The surface covered by this minibinder is a stretch of strands, rich in nonpolar side chains and bordered by loops and a helix. It belongs to a DUF1805 domain-containing protein from unclassified Candidatus Altiarchaeales, and the sequence used may be just one domain of that protein. The structures and binding effects described here are all a model's predictions, not measurements.

Target sequence: MFEVKMIGEATGFRIGLEHAGLFLIKADKGLIACSYLSIETAERLGDALCLVSGVSSFEEVLEVEIREVSSKARKYGVREGMLGREALKLLS

Starting binder, 87 residues: SSHITKRSLRRVVRKLKEVSKDYPEVREKAEELEEMVDEMEEDEEPDMSLFDKLLDLARVAFEAGNEEALKILAKALAAYLRQLMKQ

The binder faced the target mainly with its third and fourth helices. A script chose the substitutions, and each trial was built on and compared with the best design so far, called the parent sequence.

## Trial 1: M48L

M48L produced tighter predicted binding. In the binder's third helix, M48 had rested against the target's T41. Leucine kept that contact and added the target's A42, L45 and D47, while binder L81 picked up target L17. A compact, branched side chain probably fitted this nook beside the target's helix better than flexible methionine. The variant became the parent sequence.

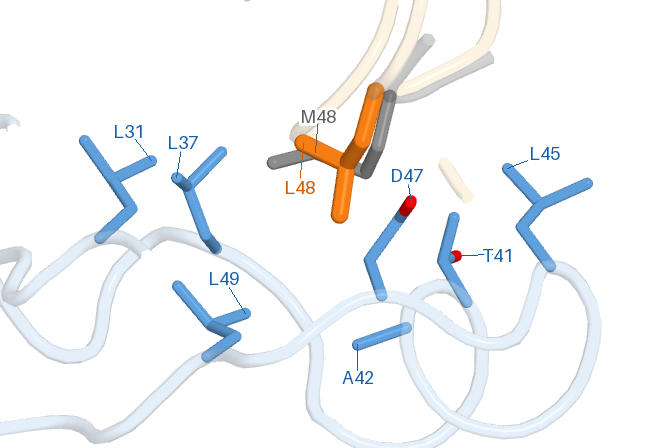
M48L near target T41, A42, L45 and D47, with the old side chain gray, the new one orange and the target's residues blue. Dashes in these pictures mark polar contacts in a single prediction; a bond that most other predictions lack is treated as absent in the text.

## Trial 2: A74G

By the model's reckoning, the A74G variant bound about as well as the parent sequence. A74, in the fourth helix, had leaned on the target's F2, which glycine hardly reached. Elsewhere, binder L55 gained target L31 and binder L81 lost target L17. The alanine's methyl group apparently contributed little, but removing it brought no benefit, so A74 stayed.

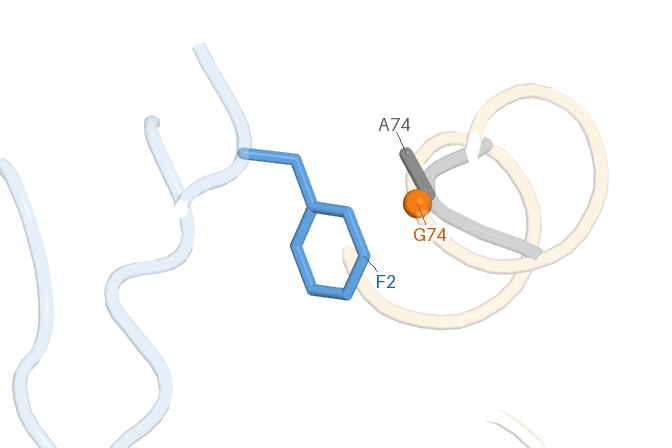
A74G beside target F2.

## Trial 3: L81A

L81A brought a predicted loss of affinity. From the fourth helix, L81 had reached into a greasy patch formed by the target's I15, L17, L22 and L37, whereas alanine only grazed L22 and L37. Other contacts rearranged, with binder L84 giving up target L37 and gaining a backbone hydrogen bond to S38. Lost nonpolar burial is a plausible cause in this background, and the substitution was not kept.

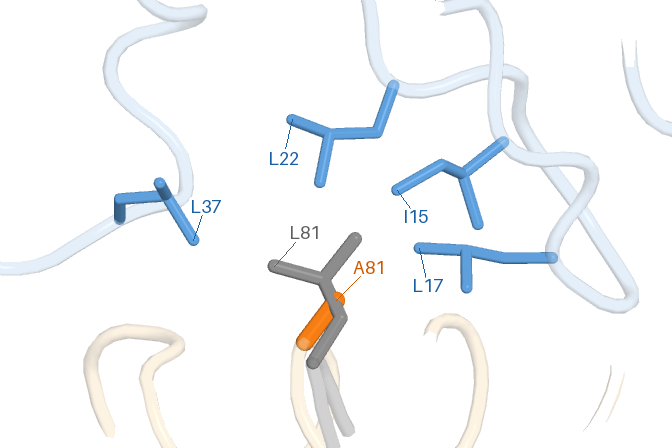
L81A with target I15, L17, L22 and L37.

## Trial 4: L77R

What L77R produced was far weaker predicted binding. L77, also in the fourth helix, had sat against the target's F2. Arginine touched both F2 and F13, but the whole binder shifted, and its L48 lost target T41 and A42. A long, charged side chain was probably hard to accommodate on this nonpolar surface. The parent sequence stood.

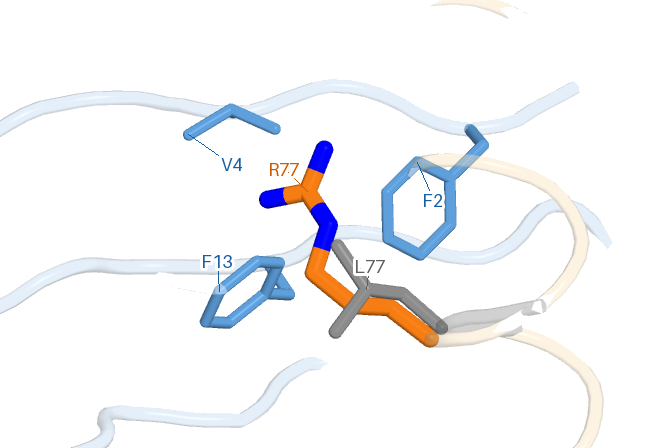
L77R with target F2, V4 and F13, the old binder laid onto the new pose.

## Trial 5: F62K

The model rated the F62K variant about level with the parent sequence. In the third helix, F62 had covered the target's V4 and M6, and lysine kept only V4. Lysine's hydrocarbon stem can lie along a nonpolar residue while its charged tip stays in water, which may explain why the ring was dispensable. F62 was retained for the next trial.

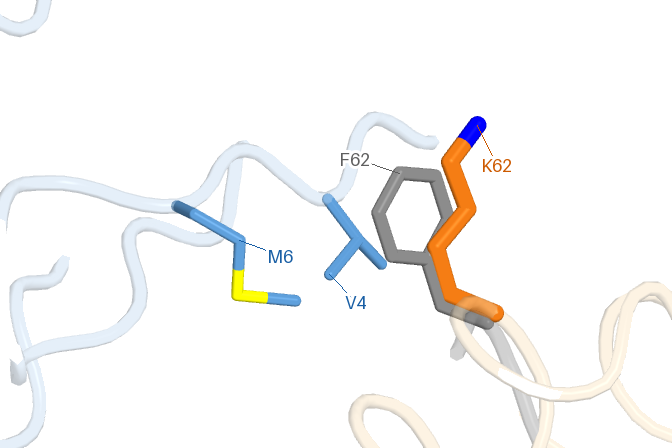
F62K beside target V4 and M6.

## Trial 6: L48Q+D52A+A78H+L84W

L48Q+D52A+A78H+L84W gave a large predicted drop in affinity. Q48 kept the target's T41 and L45 but lost A42 and D47, and A52 gave up aspartate's salt bridge to target K26. In the fourth helix, H78 made new packing against target I15 and L17 and hydrogen-bonded to the G16 backbone, while W84 touched L37 as leucine had. Weaker contacts along the third helix may have outweighed the additions, though no single substitution can be blamed. The set was discarded.

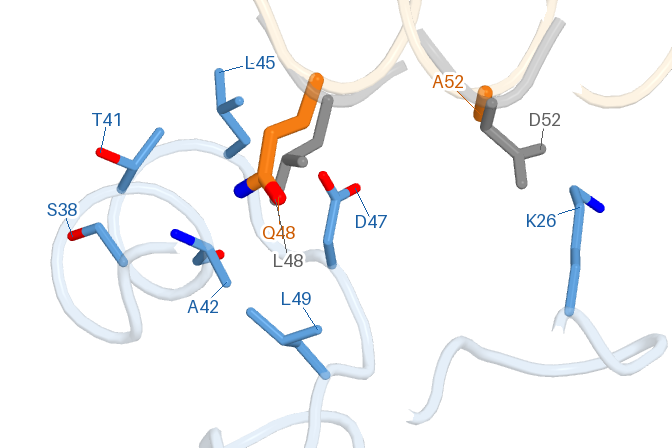
L48Q and D52A near target K26, T41, A42, L45 and D47.

## Trial 7: K53D+F62K+E63M+L81A

K53D+F62K+E63M+L81A produced tighter predicted binding. Position 53 had no steady target contact before or after, and M63 had none where glutamate had brushed the target's M6. K62 again kept only target V4, and A81 again largely withdrew from the greasy patch. Elsewhere, binder L48 gained target L49, F51 gained I15 and L55 gained L31.

Alone, F62K had been neutral and L81A unfavorable, so the result is a reminder that background matters. The third helix may have settled more closely, but the contacts do not show which substitution was responsible. All four entered the parent sequence.

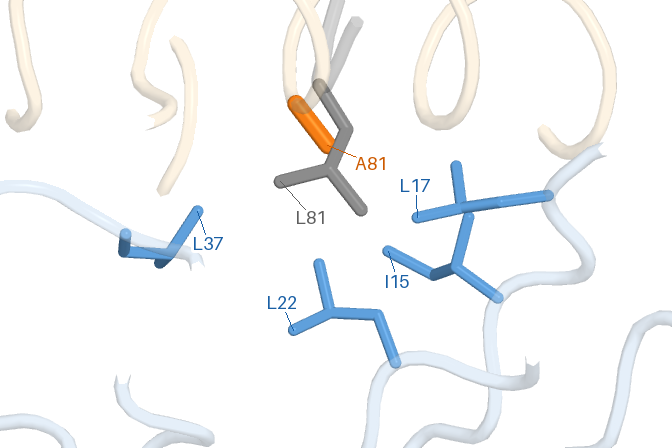
L81A with target I15, L17, L22 and L37.

## Trial 8: L55F+K62Q+A74I+L84S

By the model's reckoning, L55F+K62Q+A74I+L84S was a far weaker binder, and it could not be placed on the target reliably. In the parent sequence, L55 had met the target's F13 and L31, K62 had met V4, A74 had met F2, and L84 had lain against T41 with a backbone hydrogen bond to S38. Extra bulk at 55 and 74 could have crowded the strands, and serine offers little nonpolar surface, but these remain guesses without a dependable structure. Nothing was carried forward.

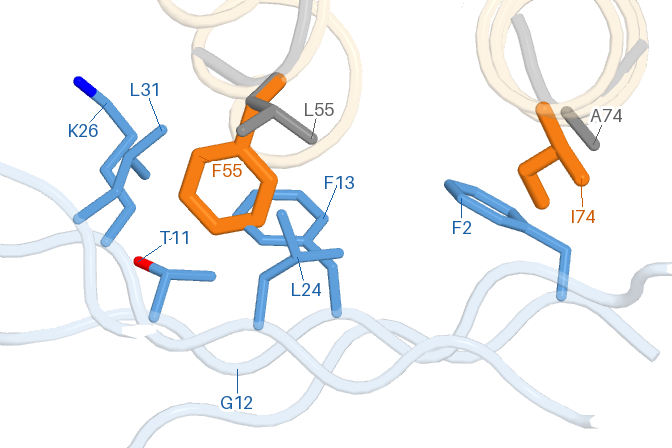
L55F and A74I near target F2, F13, L24, K26 and L31, the variant laid onto the earlier design's pose.

## Trial 9: D52L

D52L brought a predicted gain in affinity. D52, in the third helix, had formed a salt bridge with the target's K26. Leucine gave that up but stayed against K26 and extended to target L31 and D47. Nearby, binder E44 and D47 formed salt bridges with target R44, and the backbone of binder L48 hydrogen-bonded to that of T41.

Covering L31 and the lysine's stem was apparently worth more than the charge pair, perhaps because binder D56 could also pair with K26. This variant became the parent sequence.

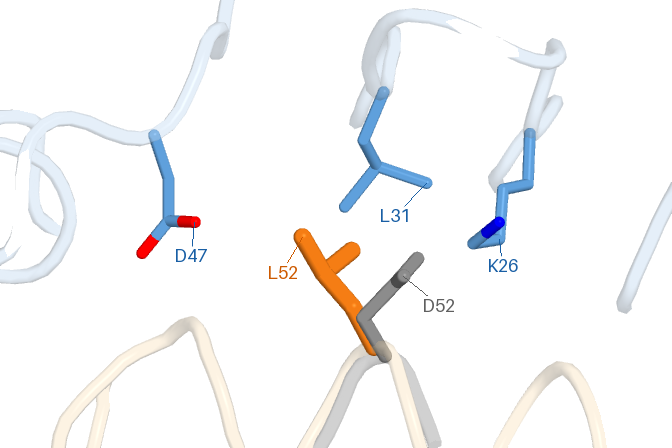
D52L with target K26, L31 and D47.

## Trial 10: L48M

Restoring methionine with L48M produced weaker predicted binding. L48 had nestled against the target's T41, A42 and L49, while methionine only skimmed this region. The salt bridges to target R44 disappeared, as did the hydrogen bond from binder S49 to the backbone of target D47. As in trial 1, leucine seemed to seat this end of the helix better, and it stayed.

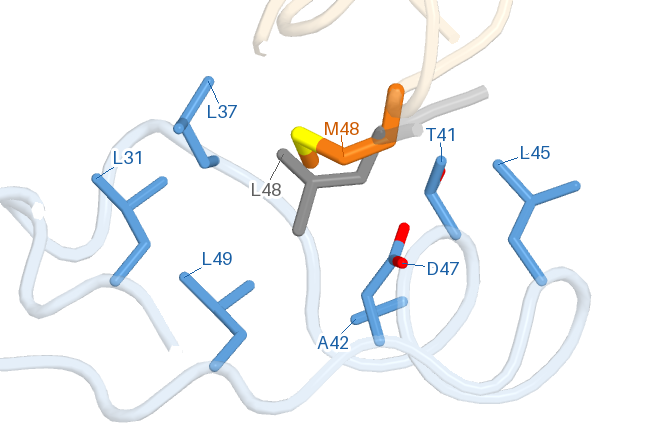
L48M near target T41, A42, L45, D47 and L49.

## Trial 11: D56E

The model judged the D56E variant a far weaker binder than the parent sequence. D56, in the third helix, had lain against the target's K26 and formed a salt bridge with it. Glutamate carries the same charge and is just one carbon longer, yet it held no steady contact. The R44 salt bridges and the backbone bond to target T41 also went. Side-chain length seemed to matter as well as charge, and D56 was kept.

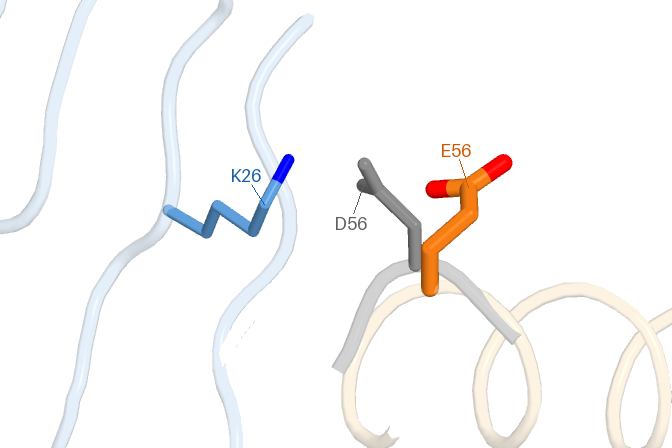
D56E beside target K26.

## Trial 12: L77W

L77W gave a large predicted loss of affinity. Tryptophan left the target's F2, leucine's partner, for I15 and L24. Farther away, binder L48 lost target A42 and its backbone bond to T41, and binder E44 lost R44. Since both arginine and tryptophan fared badly here, the likely lesson is that position 77 had little room for a larger side chain. Leucine remained.

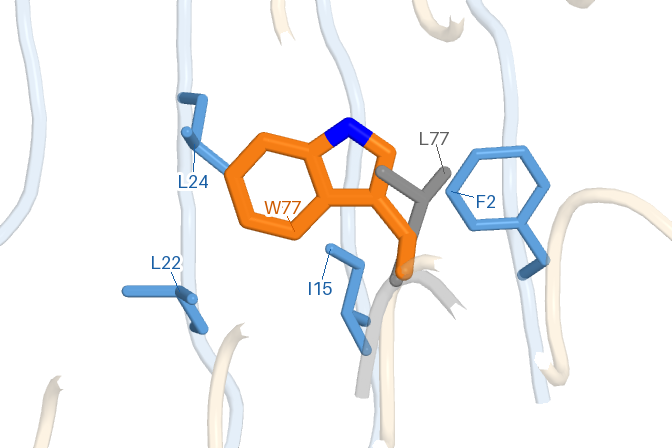
L77W with target F2, I15, L22 and L24.

## Trial 13: L70H

L70H produced much weaker predicted binding. In the fourth helix, L70 had only brushed the target's F2 and V4. Histidine pressed against F2, and binder L55 and R59 gained contacts nearby, but the R44 salt bridges and T41 backbone bond were lost. A polar ring may have reseated the binder or disturbed its own helix packing, though the local contacts alone do not explain the drop. The substitution was dropped.

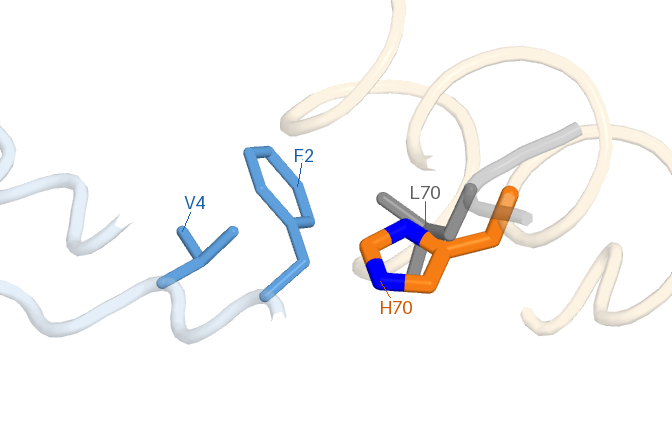
L70H beside target F2 and V4.

## Trial 14: L48K+L52P+A58E+R59W

By the model's reckoning, L48K+L52P+A58E+R59W bound far more weakly, with no trustworthy placement on the target. All four positions lay in the third helix, where L48 and L52 had supplied nonpolar packing, A58 had touched the target's F2 and R59 had touched T11. Proline can break a helix, charges at 48 and 58 would face largely nonpolar partners, and tryptophan adds bulk. Any of these could have contributed, and the parent sequence was unchanged.

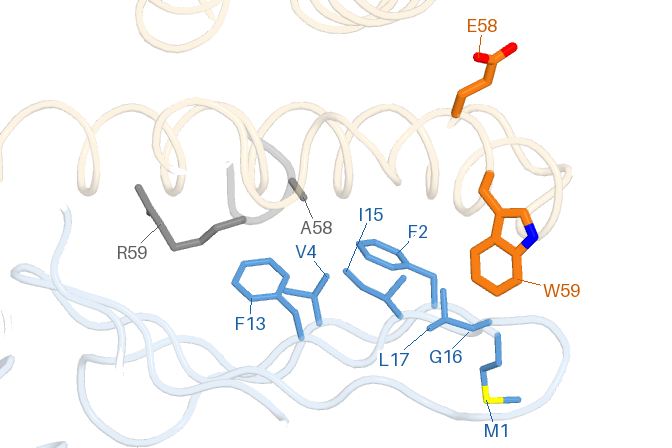
R59W and A58E near target F2, V4, F13 and I15, the variant laid onto the earlier design's pose.

## Trial 15: L48F

L48F brought a predicted decline in affinity. Phenylalanine kept leucine's packing with the target's T41, A42 and L49 and added L31 and D47. However, the T41 backbone bond, the R44 salt bridges and binder S49's bond to the target D47 backbone were gone. The ring may have held the helix away from those polar partners, so L48 stayed.

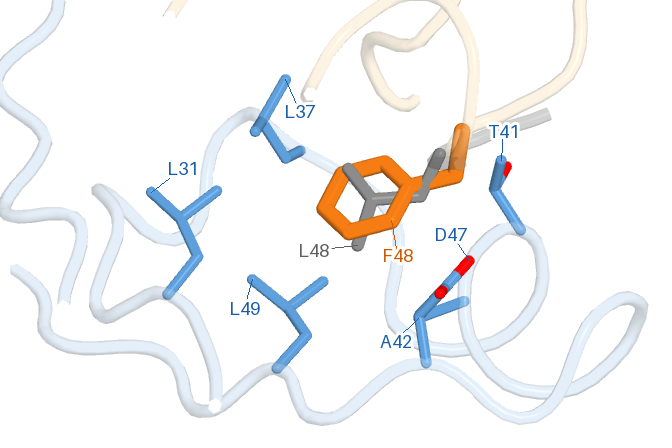
L48F with target L31, T41, A42, D47 and L49.

## Trial 16: R82L

What R82L produced was weaker predicted binding. Late in the fourth helix, R82 had lain loosely near the target's L17 and E18. Leucine made firmer contact with L17, binder L84 regained target L37, and binder Q87 hydrogen-bonded to T41. Yet the R44 salt bridges and L48's backbone bond vanished again, suggesting that local gains came at the expense of the overall fit. R82 was kept.

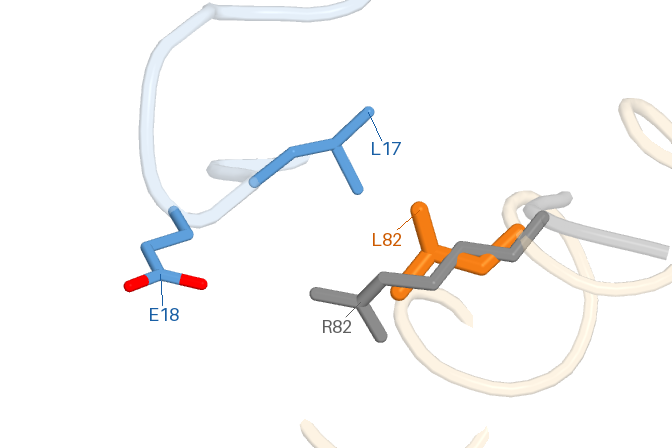
R82L beside target L17 and E18.

## Trial 17: L52M

The model found the L52M variant about as good a binder as the parent sequence. Methionine touched the same target residues as leucine: K26, L31 and D47. Binder R59 gained target M6 and a hydrogen bond to T11, while L48 lost its backbone bond and L55 and D56 lost packing against K26. Either nonpolar side chain seemed adequate here, and L52 remained.

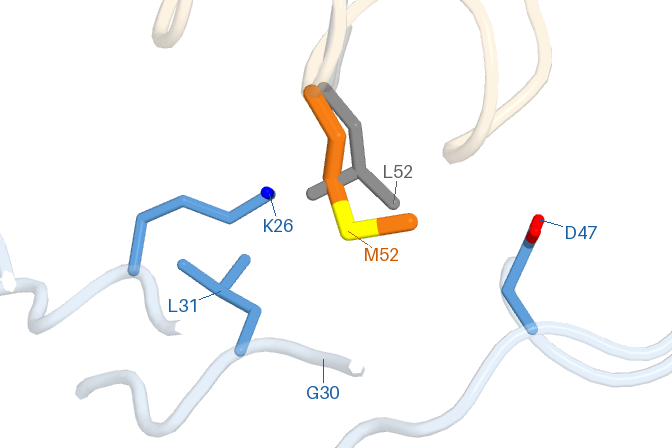
L52M with target K26, L31 and D47.

## The overall best design

The best design came from trial 9 and carried M48L+D52L+K53D+F62K+E63M+L81A. It was predicted to bind far better than the starting binder, with a confidently modelled interface.

Final sequence: SSHITKRSLRRVVRKLKEVSKDYPEVREKAEELEEMVDEMEEDEEPDLSLFLDLLDLARVAKMAGNEEALKILAKALAAYARQLMKQ

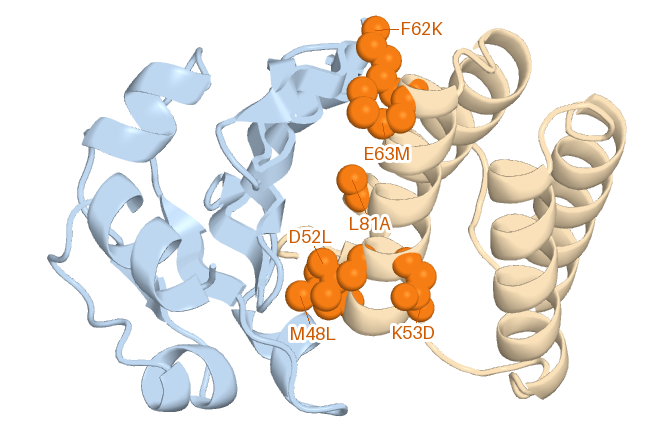
The whole final complex, with the target pale blue, the binder pale orange and the side chains that differ from the start as orange spheres.

## What this target wants

The predictions favor a closely seated third helix. At binder position 48, leucine against the target's T41, A42 and L49 did better than methionine or phenylalanine. Position 52 suited leucine or methionine over target K26 and L31, and position 56 suited aspartate paired with K26. Binder F51 and L55 covered the nonpolar strands, although neither was tested alone.

Polar contacts framed this core. Binder E44 and D47 paired with target R44, and weaker variants of the best design repeatedly lost some or all of that pairing. At the binder's tail, L84 and K86 made backbone hydrogen bonds to the target's S35–S38 loop, and K86 paired with E68.

In the fourth helix, the model favored keeping L70, L77 and R82. Positions 62 and 74 tolerated lysine and glycine respectively, while alanine at 81 was acceptable only alongside other substitutions. The predictions argue against larger side chains at 77, histidine at 70, glutamate at 56, and extra local contacts that cost the binder its fit around the target's T41 and R44.